# Designing an antibody Fv against a Delftia XRE family regulator

A protein surface that mixes positive and negative side chains is a demanding partner: a binder must repay the cost of stripping water from each charge it covers. The target here, an XRE family transcriptional regulator from Delftia, presents such a site, largely helical and rich in arginine and glutamate. Nothing was assayed, and all structures and effects on binding are model predictions.

Target sequence: MNPFKLFFCELDRRGRAEFAERCGTTPGLLSKLVYGGGKVELGLADVMVALGGGRFSLDALPLTERARFQNEARSIGHGRCA

Starting Fv: VH: EVKLEESGGGLVQPGGSMKLSCATSGFTFSDYYMDWVRQSPEKGLEWVAEILHKSDGYATYYAESVKGRFTISRDDSKRRVYLQMNTLRAEDTGIYYCTGEDDKHDAPVYWGQGTLVTVSA VL: DVVMTQTPLSLPVSLGNQASISCRSSQSLLRSNGNTFLHWYLQKPGQSPKLLIYKVSNLFSGVPDRFSGSGSGTDFTLKISRVEAEDLGVYFCSQDSHGPPTFGSGTKLEIK

Computed backbone of the complex, before any changes:
């Protein structure tokens, strides 16, 4: 089971609305990420992971092609600056 | 004038099927969550099902007692909500209300007058 | 599921007197963002329930100000300062802080 889908499905309606609000998005966008063909940009994906309390990681999210490329690029360069 | 009007109730045998409809007018239907709530002497008011609006993905939720047997749906162009009820049981007997919840109140602000469903041999 | 317990189940009252109805939940209805989704309804004979108070203490449009709601956590109260004949019927509390939404069993307000 996809960890983000599991996290989302365990939330009730109120929990989904509250999570969306904290992330700066909408319940509709979150539903599209779970059930539809929705994709998420890296900035929002990072916020979702940070607020998800360790329940899912970035690799559980349907990233846009741009977000996937940006994520790969930052992993290669992660050791360059302190 | 806000109006919610349920229809489709009646007498049905156990194991049978029935489809309820709720026609709405007088409010912006596409902005509302829609629910079915039933009332019986034995169990009082019981929430049955909910369907969210389009911006929340039309997500659906069901009471455990009806999950797998009932299906809620909506048609925003017709401003209607439906409840398909399959494999009906005696305990499904009751008056079925359609309700509307808005974001301003976060509560069911509109209730229909109800349609009676009787499940009896 | 959250159990909603109403007391009393029947409340005989003289017109013009105060009425007070209690609703208790089996767990706190306070959510982490500060919201409490506790509502009150009146069902008059032969009618569907109608919303009176939403989110503990907010009067719904058209509801007279002799109605008030209060409480927090697990304990909630509906008060009617001077009961009128149009107030007679069955009062329900409900919660939607935790899925599934659940209702109290009702309090019948009737003439003494």
């Amino acid at each position: 089971m996809n960890p983000f889908k599991l996290f989302f499905c365990e939330l009730d309606r109120r929990g989904r609305a509250e999570f969306a609000e904290r992330c700066g998005t909408t319940p509709g966008l979150l539903s599209k990420l779970v059930y539809g063909g929705g994709k998420v940009e890296l900035g929002l994906a990072d916020v979702m992971v940070a607020l998800g309390g360790g329940r899912f990681s970035l690799d559980a999210l349907p990233l846009t092609e741009r977000a996937r490329f940006q994520n790969e690029a930052r992993s290669i360069g992660h050791g360059r600056c302190a | 004038e806000v109006k919610l009007e349920e229809s489709g109730g009646g007498l049905v045998q156990p194991g049978g099927s029935m489809k309820l409809s709720c026609a709405t007018s007088g409010f912006t239907f596409s902005d509302y969550y829609m629910d079915w709530v039933r009332q019986s002497p034995e169990k009082g008011l019981e929430w049955v099902a909910e369907i969210l609006h389009k911006s929340d993905g039309y997500a659906t939720y069901y009471a455990e007692s009806v999950k797998g047997r009932f299906t809620i749906s909506r048609d925003d162009s017709k401003r209607r909500v439906y409840l398909q009820m399959n494999t009906l049981r005696a305990e499904d007997t009751g008056i079925y209300y359609c309700t509307g919840e808005d974001d301003k109140h976060d509560a069911p602000v509109y209730w229909g007058q109800g349609t009676l469903v009787t499940v009896s041999a | 599921d959250v159990v909603m317990t109403q007391t009393p189940l029947s409340l005989p009252v003289s017109l013009g007197n105060q009425a007070s109805i209690s609703c208790r939940s089996s767990q706190s209805l306070l959510r982490s963002n500060g919201n409490t989704f506790l509502h009150w309804y009146l069902q008059k004979p032969g009618q569907s329930p109608k919303l009176l108070i939403y989110k503990v203490s907010n009067l719904f449009s058209g509801v007279p100000d002799r109605f008030s709601g209060s409480g927090s956590g697990t304990d909630f109260t509906l008060k009617i300062s001077r009961v009128e004949a149009e107030d007679l019927g069955v009062y329900f509390c409900s919660q939607d802080s935790h899925g599934p939404p659940t209702f109290g069993s009702g309090t019948k307000l009737e003439i003494k």

Numbering is sequential along each chain, rather than by an antibody scheme. Binder residues carry VH or VL, and unprefixed residues belong to the target. Each variant is built on, and compared with, the best design so far, called the template.

## CDR-H2 and the rim of CDR-L1

VH Ala59, in CDR-H2, only grazes target Arg16. VH p.Ala59Asp leaves the Fv a stronger predicted binder and enters the template. The aspartate hydrogen-bonds to Ser31, which may outweigh the loss of a bond from VH Asp56 to the Gly28 backbone.

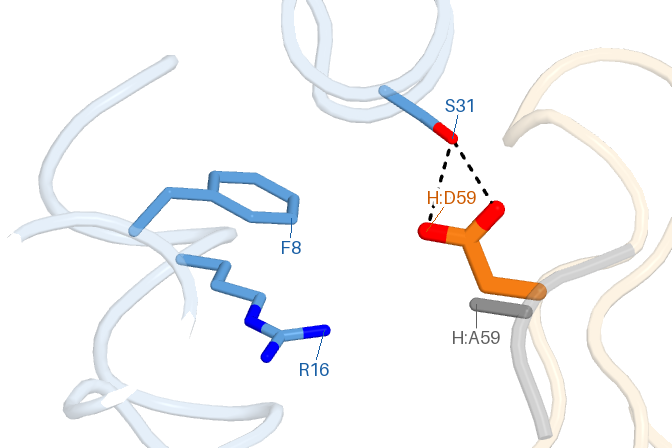
VH p.Ala59Asp near Phe8, Arg16 and Ser31, with the old side chain gray, the new one orange and target residues blue. Here and below, any dashes link polar atoms that lie close in one sampled model; the text follows the consensus of the predictions, so the two can differ.

VL Asn35, in CDR-L1, has no lasting contact with the target. The thing to know about VL p.Asn35Lys is that it leaves the predicted interaction essentially alone. The lysine finds no stable partner either, and the template is unchanged.

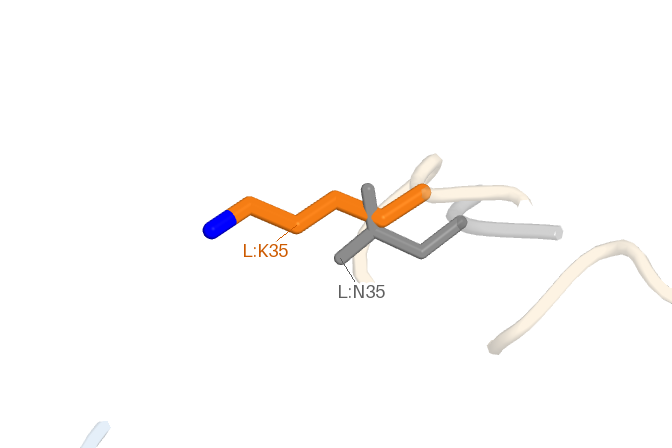
VL p.Asn35Lys, with no target residue near enough to draw.

## Around target Arg13, Glu18 and Pro27

VH Tyr33, in CDR-H1, lies against Arg13. The VH p.Tyr33Gln variant is predicted to bind worse and is set aside. Glutamine keeps the contact and adds a hydrogen bond, but VH Glu50 stops packing against that arginine. An aromatic ring probably supports the flat, charged guanidinium group better than a flexible amide does.

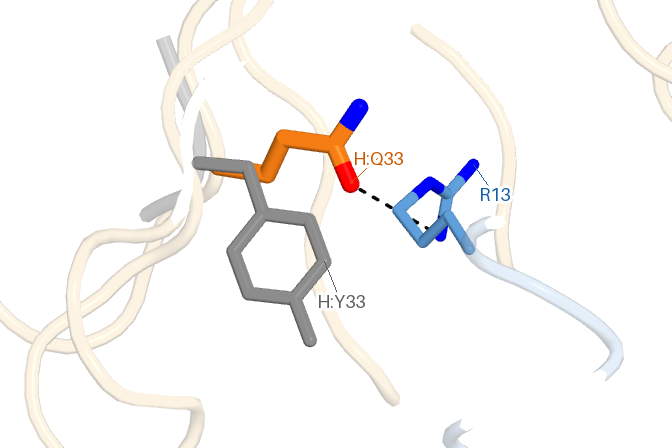
VH p.Tyr33Gln beside Arg13.

VL Asn33, in CDR-L1, rests against Glu18. Introducing VL p.Asn33Glu lowers predicted binding, so asparagine stays. The glutamate still touches Glu18, but brings two negative charges together, and their repulsion is the likely cost.

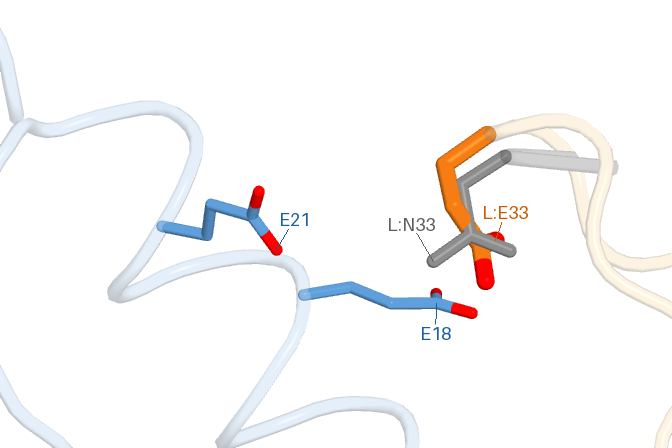
VL p.Asn33Glu with Glu18 and Glu21.

VH Asp56, in CDR-H2, contacts Pro27. VH p.Asp56Glu leaves the Fv a weaker predicted binder and is not adopted here. The longer acid meets the same proline, so the contacts do not explain the decline.

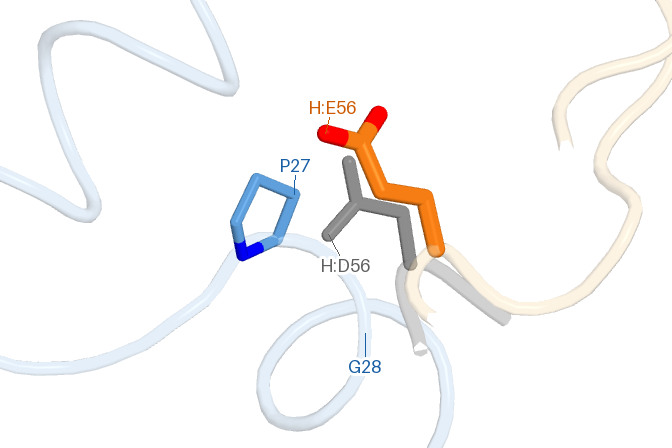
VH p.Asp56Glu with Pro27 and Gly28.

VH Leu52, also in CDR-H2, sits against Arg13. The thing to know about VH p.Leu52Asp is that predicted binding hardly moves. The shorter aspartate only brushes the arginine and forms no salt bridge, which suggests that the leucine contact is dispensable. The template keeps leucine.

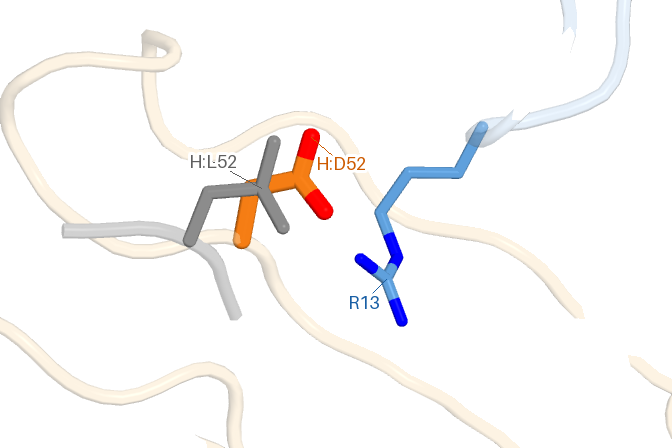
VH p.Leu52Asp beside Arg13.

## CDR-H2 along the Gly28–Tyr35 helix

VH Gly57 makes only glancing contact with Gly28. The VH p.Gly57Tyr variant is predicted to bind better and becomes the template. Its ring lies across Ser31, Lys32 and Gly36, probably burying surface that a residue without a side chain cannot reach.

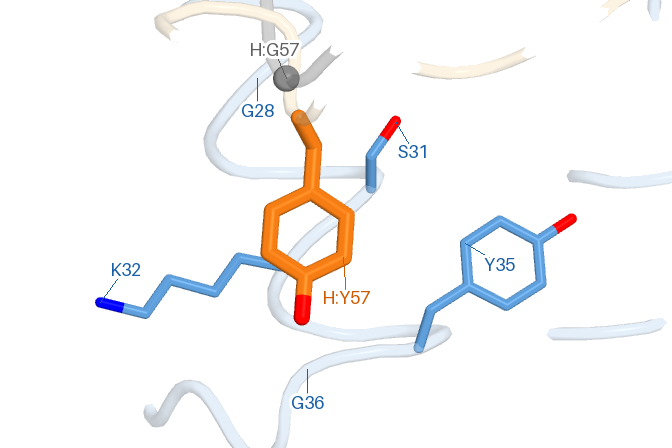
VH p.Gly57Tyr with Gly28, Ser31, Lys32, Tyr35 and Gly36.

VH Asp59 hydrogen-bonds to Ser31. Introducing VH p.Asp59Thr lowers predicted binding, and aspartate is retained. Threonine also bonds to Ser31, so that bond alone seems insufficient. A negative charge near Arg16 may be what aspartate offers over both threonine and alanine.

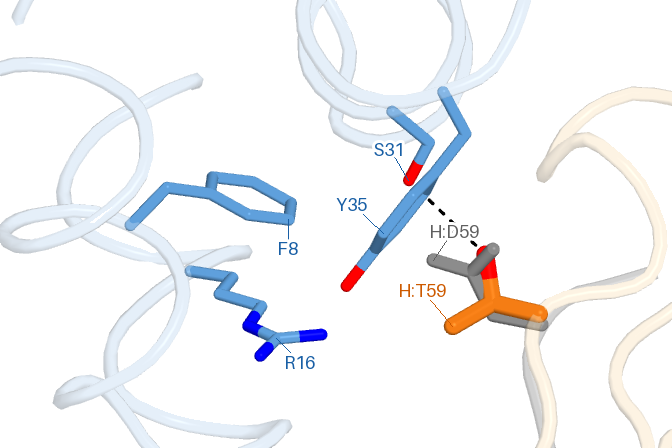
VH p.Asp59Thr with Phe8, Arg16, Ser31 and Tyr35.

VH Ser55 is in marginal contact with Gly28. VH p.Ser55Asp leaves the Fv an equally good binder in the model, and the template stands. Aspartate remains just as peripheral, with no partner for its charge.

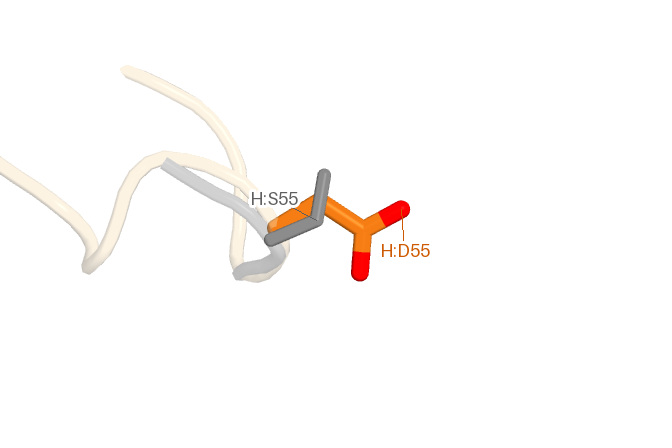
VH p.Ser55Asp, with no target residue within drawing distance.

## Around target Arg14 and the neighbouring acids

VL Asp96, in CDR-L3, forms salt bridges with Arg13 and Arg14, plus a backbone hydrogen bond with Arg14. The thing to know about VL p.Asp96Thr is that the predicted interaction stays about as strong. Threonine keeps the backbone bond and adds another hydrogen bond to Arg14. VH Glu101 loses its bridge to Arg14 while VH Asp59 gains one to Arg16, so gains may offset losses. The change is not carried forward.

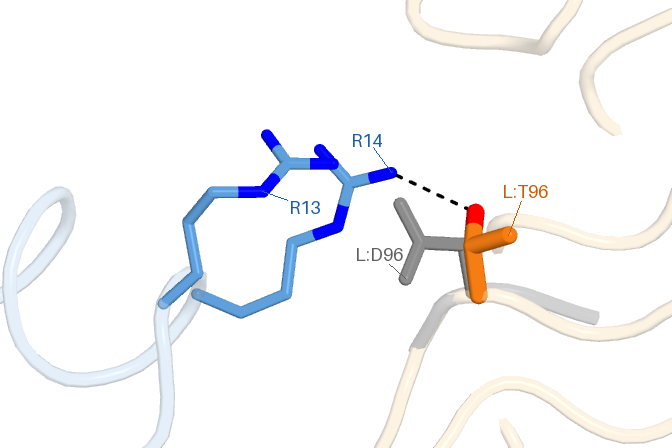
VL p.Asp96Thr with Arg13 and Arg14.

VL Arg31, in CDR-L1, forms salt bridges with Asp12 and Glu18 and lies against Arg14 and Glu18. The VL p.Arg31Gly variant is predicted to bind far worse and is dropped. Glycine scarcely reaches Glu18, and VH Asp106 loses its backbone bond to Arg14, although VL Asn33 gains a bond to Glu21. Removing the side chain probably leaves this charged patch poorly supported.

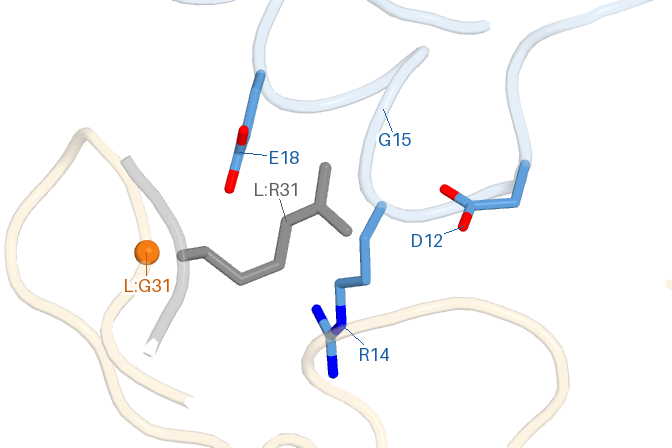
VL p.Arg31Gly with Asp12, Arg14, Gly15 and Glu18.

The next variant combines VH p.Asp56Glu/VL p.Arg31Asn/VL p.Asn35Lys. In the current template, VH Asp56 bonds to the Gly28 backbone, VL Arg31 pairs with Asp12 and Glu18, and VL Asn35 has no stable partner. Introducing the three raises predicted binding, and all enter the template.

VH Glu56 rests on Pro27, VL Asn31 touches and hydrogen-bonds to Glu18, and VL Lys35 forms a salt bridge with Glu21. VH Asp59 trades its Ser31 bond for a bridge to Arg16, and both bonds to and packs against Tyr35. No single change can take the credit. On an earlier template, VH Glu56 alone was unfavorable and VL Lys35 alone neutral, so their effects appear to depend on context.

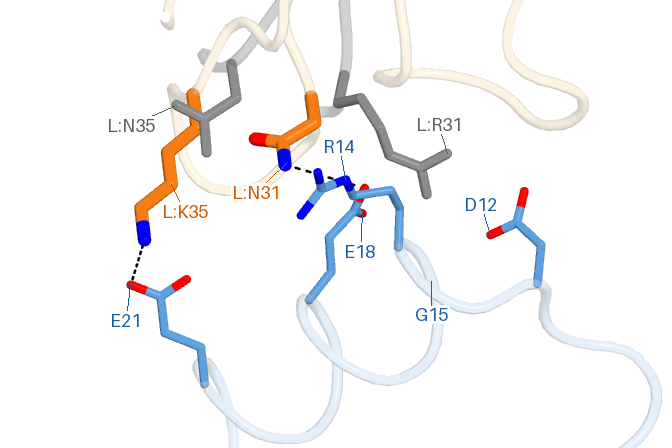
VL p.Arg31Asn/p.Asn35Lys with Asp12, Arg14, Gly15, Glu18 and Glu21.

## The edge of CDR-H2 and the CDR-H3 acids

VH Ser55 now skims Gly28 and Ser31. On this template, VH p.Ser55Asp leaves the Fv an equally good predicted binder and is not kept. Its own contacts remain marginal. Elsewhere, Arg14 loses its bonds to VH Glu101 and VH Asp106 and gains contact with VL Pro101, with little apparent net effect.

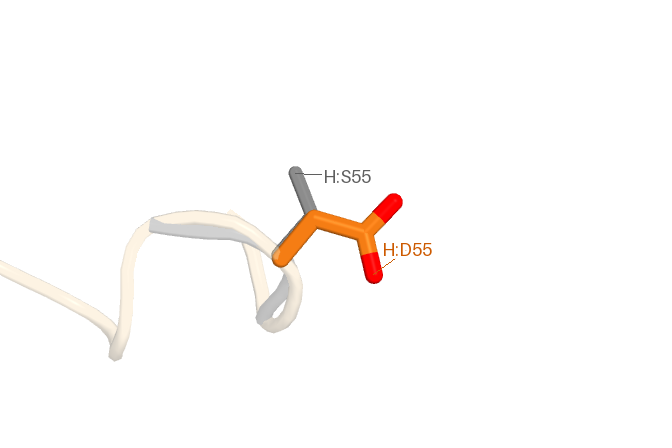
VH p.Ser55Asp, with no target residue close enough to show.

VH Glu101, in CDR-H3, forms salt bridges with Arg13 and Arg14. The thing to know about VH p.Glu101Tyr is that it leaves predicted binding roughly level, so glutamate stays. Tyrosine lies against Arg13 and hydrogen-bonds to it. That may compensate for the missing bridges and for bonds lost from VH Asp106 to Arg14 and from VL Asn31 to Glu18.

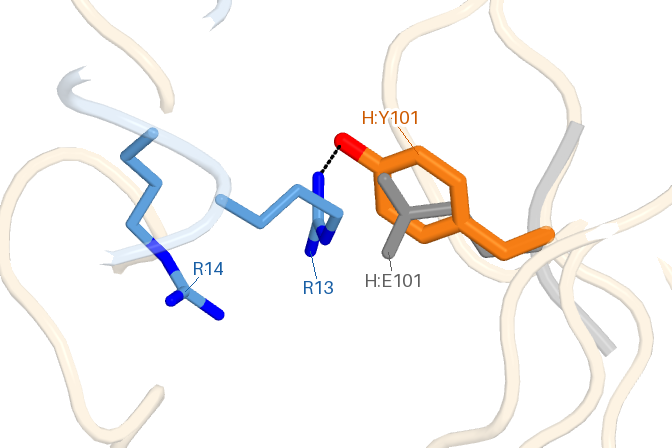
VH p.Glu101Tyr with Arg13 and Arg14.

In CDR-H2, VH His53 makes no persistent target contact and VH Ser55 skims Gly28 and Ser31. The VH p.His53Leu/p.Ser55Asp variant is predicted to bind better and becomes the template. Neither position gains a contact, but framework residue VH Tyr61 adds a hydrogen bond to the Leu11 backbone, while VL Asn33 loses packing against Glu21. Since VH Asp55 alone is neutral, the leucine or the pairing seems responsible, perhaps by adjusting the loop's shape.

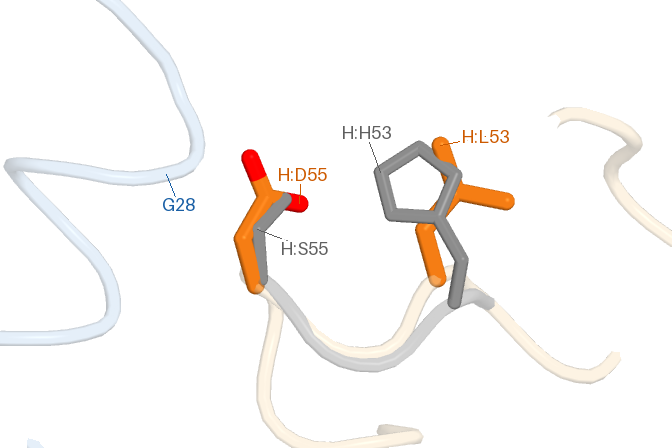
VH p.His53Leu/p.Ser55Asp with Gly28.

## Combined changes across the interface

VH Tyr57 covers Ser31, Lys32, Tyr35 and Gly36, VH Asp59 engages Arg16 and Tyr35, and VH Glu101 pairs with Arg13 and Arg14. Introducing VH p.Tyr57Val/p.Asp59Asn/p.Glu101Arg sharply lowers predicted binding, and the template stands. Valine reaches only Ser31 and Tyr35. Asparagine bonds to Ser31 and touches Tyr35 but lacks the Arg16 bridge. The new arginine sits near the like charges of Arg13 and Arg14, and VH Tyr33 and VH Leu52 lose their packing against Arg13. Repulsion and reduced coverage are both plausible causes, but their shares cannot be separated.

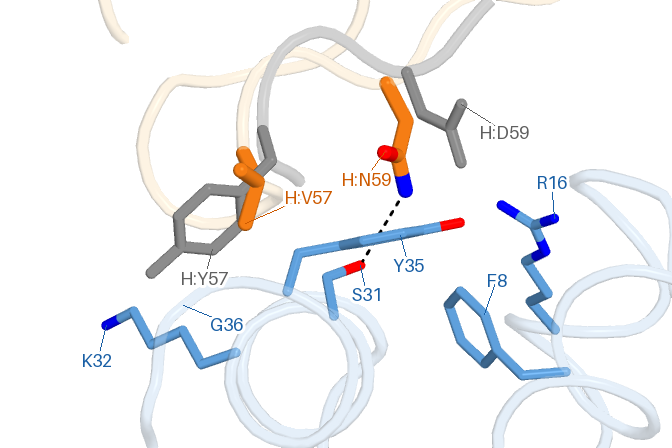
VH p.Tyr57Val/p.Asp59Asn with Arg16, Ser31, Lys32, Tyr35 and Gly36.

VH Asp55 skims Gly28 and Ser31, VL Asn31 bonds to Glu18, and VL Phe37 lies against Arg14. VH p.Asp55Trp/VL p.Asn31His/VL p.Phe37Asp leaves the Fv a much weaker predicted binder and is discarded. Tryptophan stays peripheral, and neither new VL residue holds a target contact. Arg14 also loses its bridges to VH Glu101 and VH Asp106, and VH Glu56 leaves Pro27. Weakened support around Arg14 and Glu18 is a likely cause, though no change is isolated.

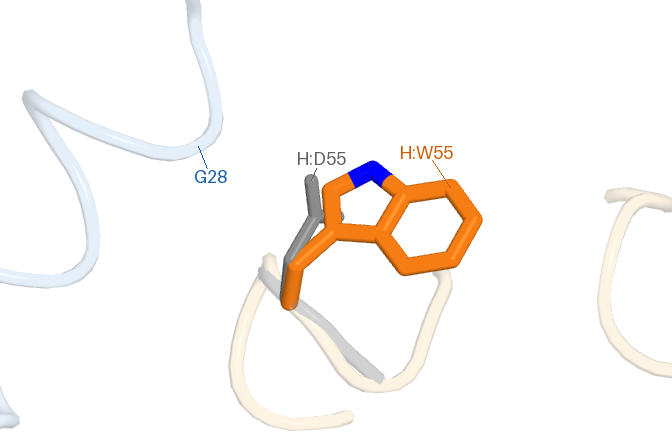
VH p.Asp55Trp with Gly28.

## What the target asks of a binder

The best design carries VH p.His53Leu/p.Ser55Asp/p.Asp56Glu/p.Gly57Tyr/p.Ala59Asp and VL p.Arg31Asn/p.Asn35Lys. It is predicted to bind far better than the starting Fv, and its interface is modelled with confidence.

Final Fv: VH: EVKLEESGGGLVQPGGSMKLSCATSGFTFSDYYMDWVRQSPEKGLEWVAEILLKDEYYDTYYAESVKGRFTISRDDSKRRVYLQMNTLRAEDTGIYYCTGEDDKHDAPVYWGQGTLVTVSA VL: DVVMTQTPLSLPVSLGNQASISCRSSQSLLNSNGKTFLHWYLQKPGQSPKLLIYKVSNLFSGVPDRFSGSGSGTDFTLKISRVEAEDLGVYFCSQDSHGPPTFGSGTKLEIK

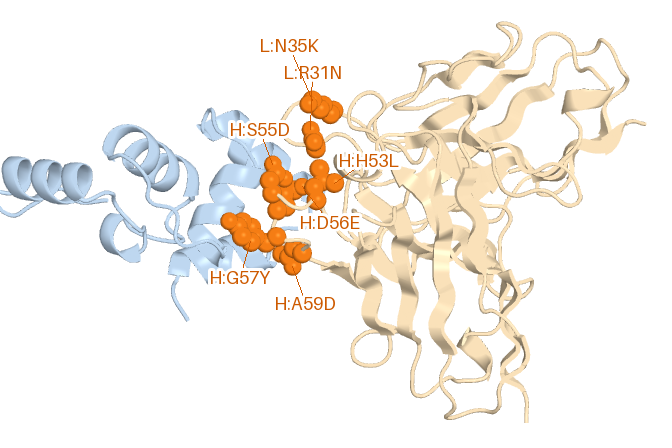
The final complex, with the target pale blue, the binder pale orange and side chains that differ from the start as orange spheres.

The predictions favor surrounding Arg13 and Arg14 with acids and aromatic rings. VH Glu50, VH Glu101, VH Asp106 and VL Asp96 supply the charge, while VH Tyr33, VH Tyr61 and VL Phe37 supply packing. Individual salt bridges can be exchanged for other contacts, as VL Thr96 and VH Tyr101 each show.

In CDR-H2, they favor a large aromatic residue at VH 57 to cover Ser31, Lys32, Tyr35 and Gly36, and an acid at VH 59 facing Arg16. VH Leu53 with VH Asp55 appears to help indirectly. In CDR-L1, Glu18 and Glu21 suit hydrogen-bond donors or positive charge at VL 31, 33 and 35.

The predictions disfavor an acid at VL 33, glycine at VL 31, glutamine at VH 33 and threonine at VH 59. Positive charge at VH 101 and loss of the ring at VL 37 are also suspect, though each was tried only alongside other changes.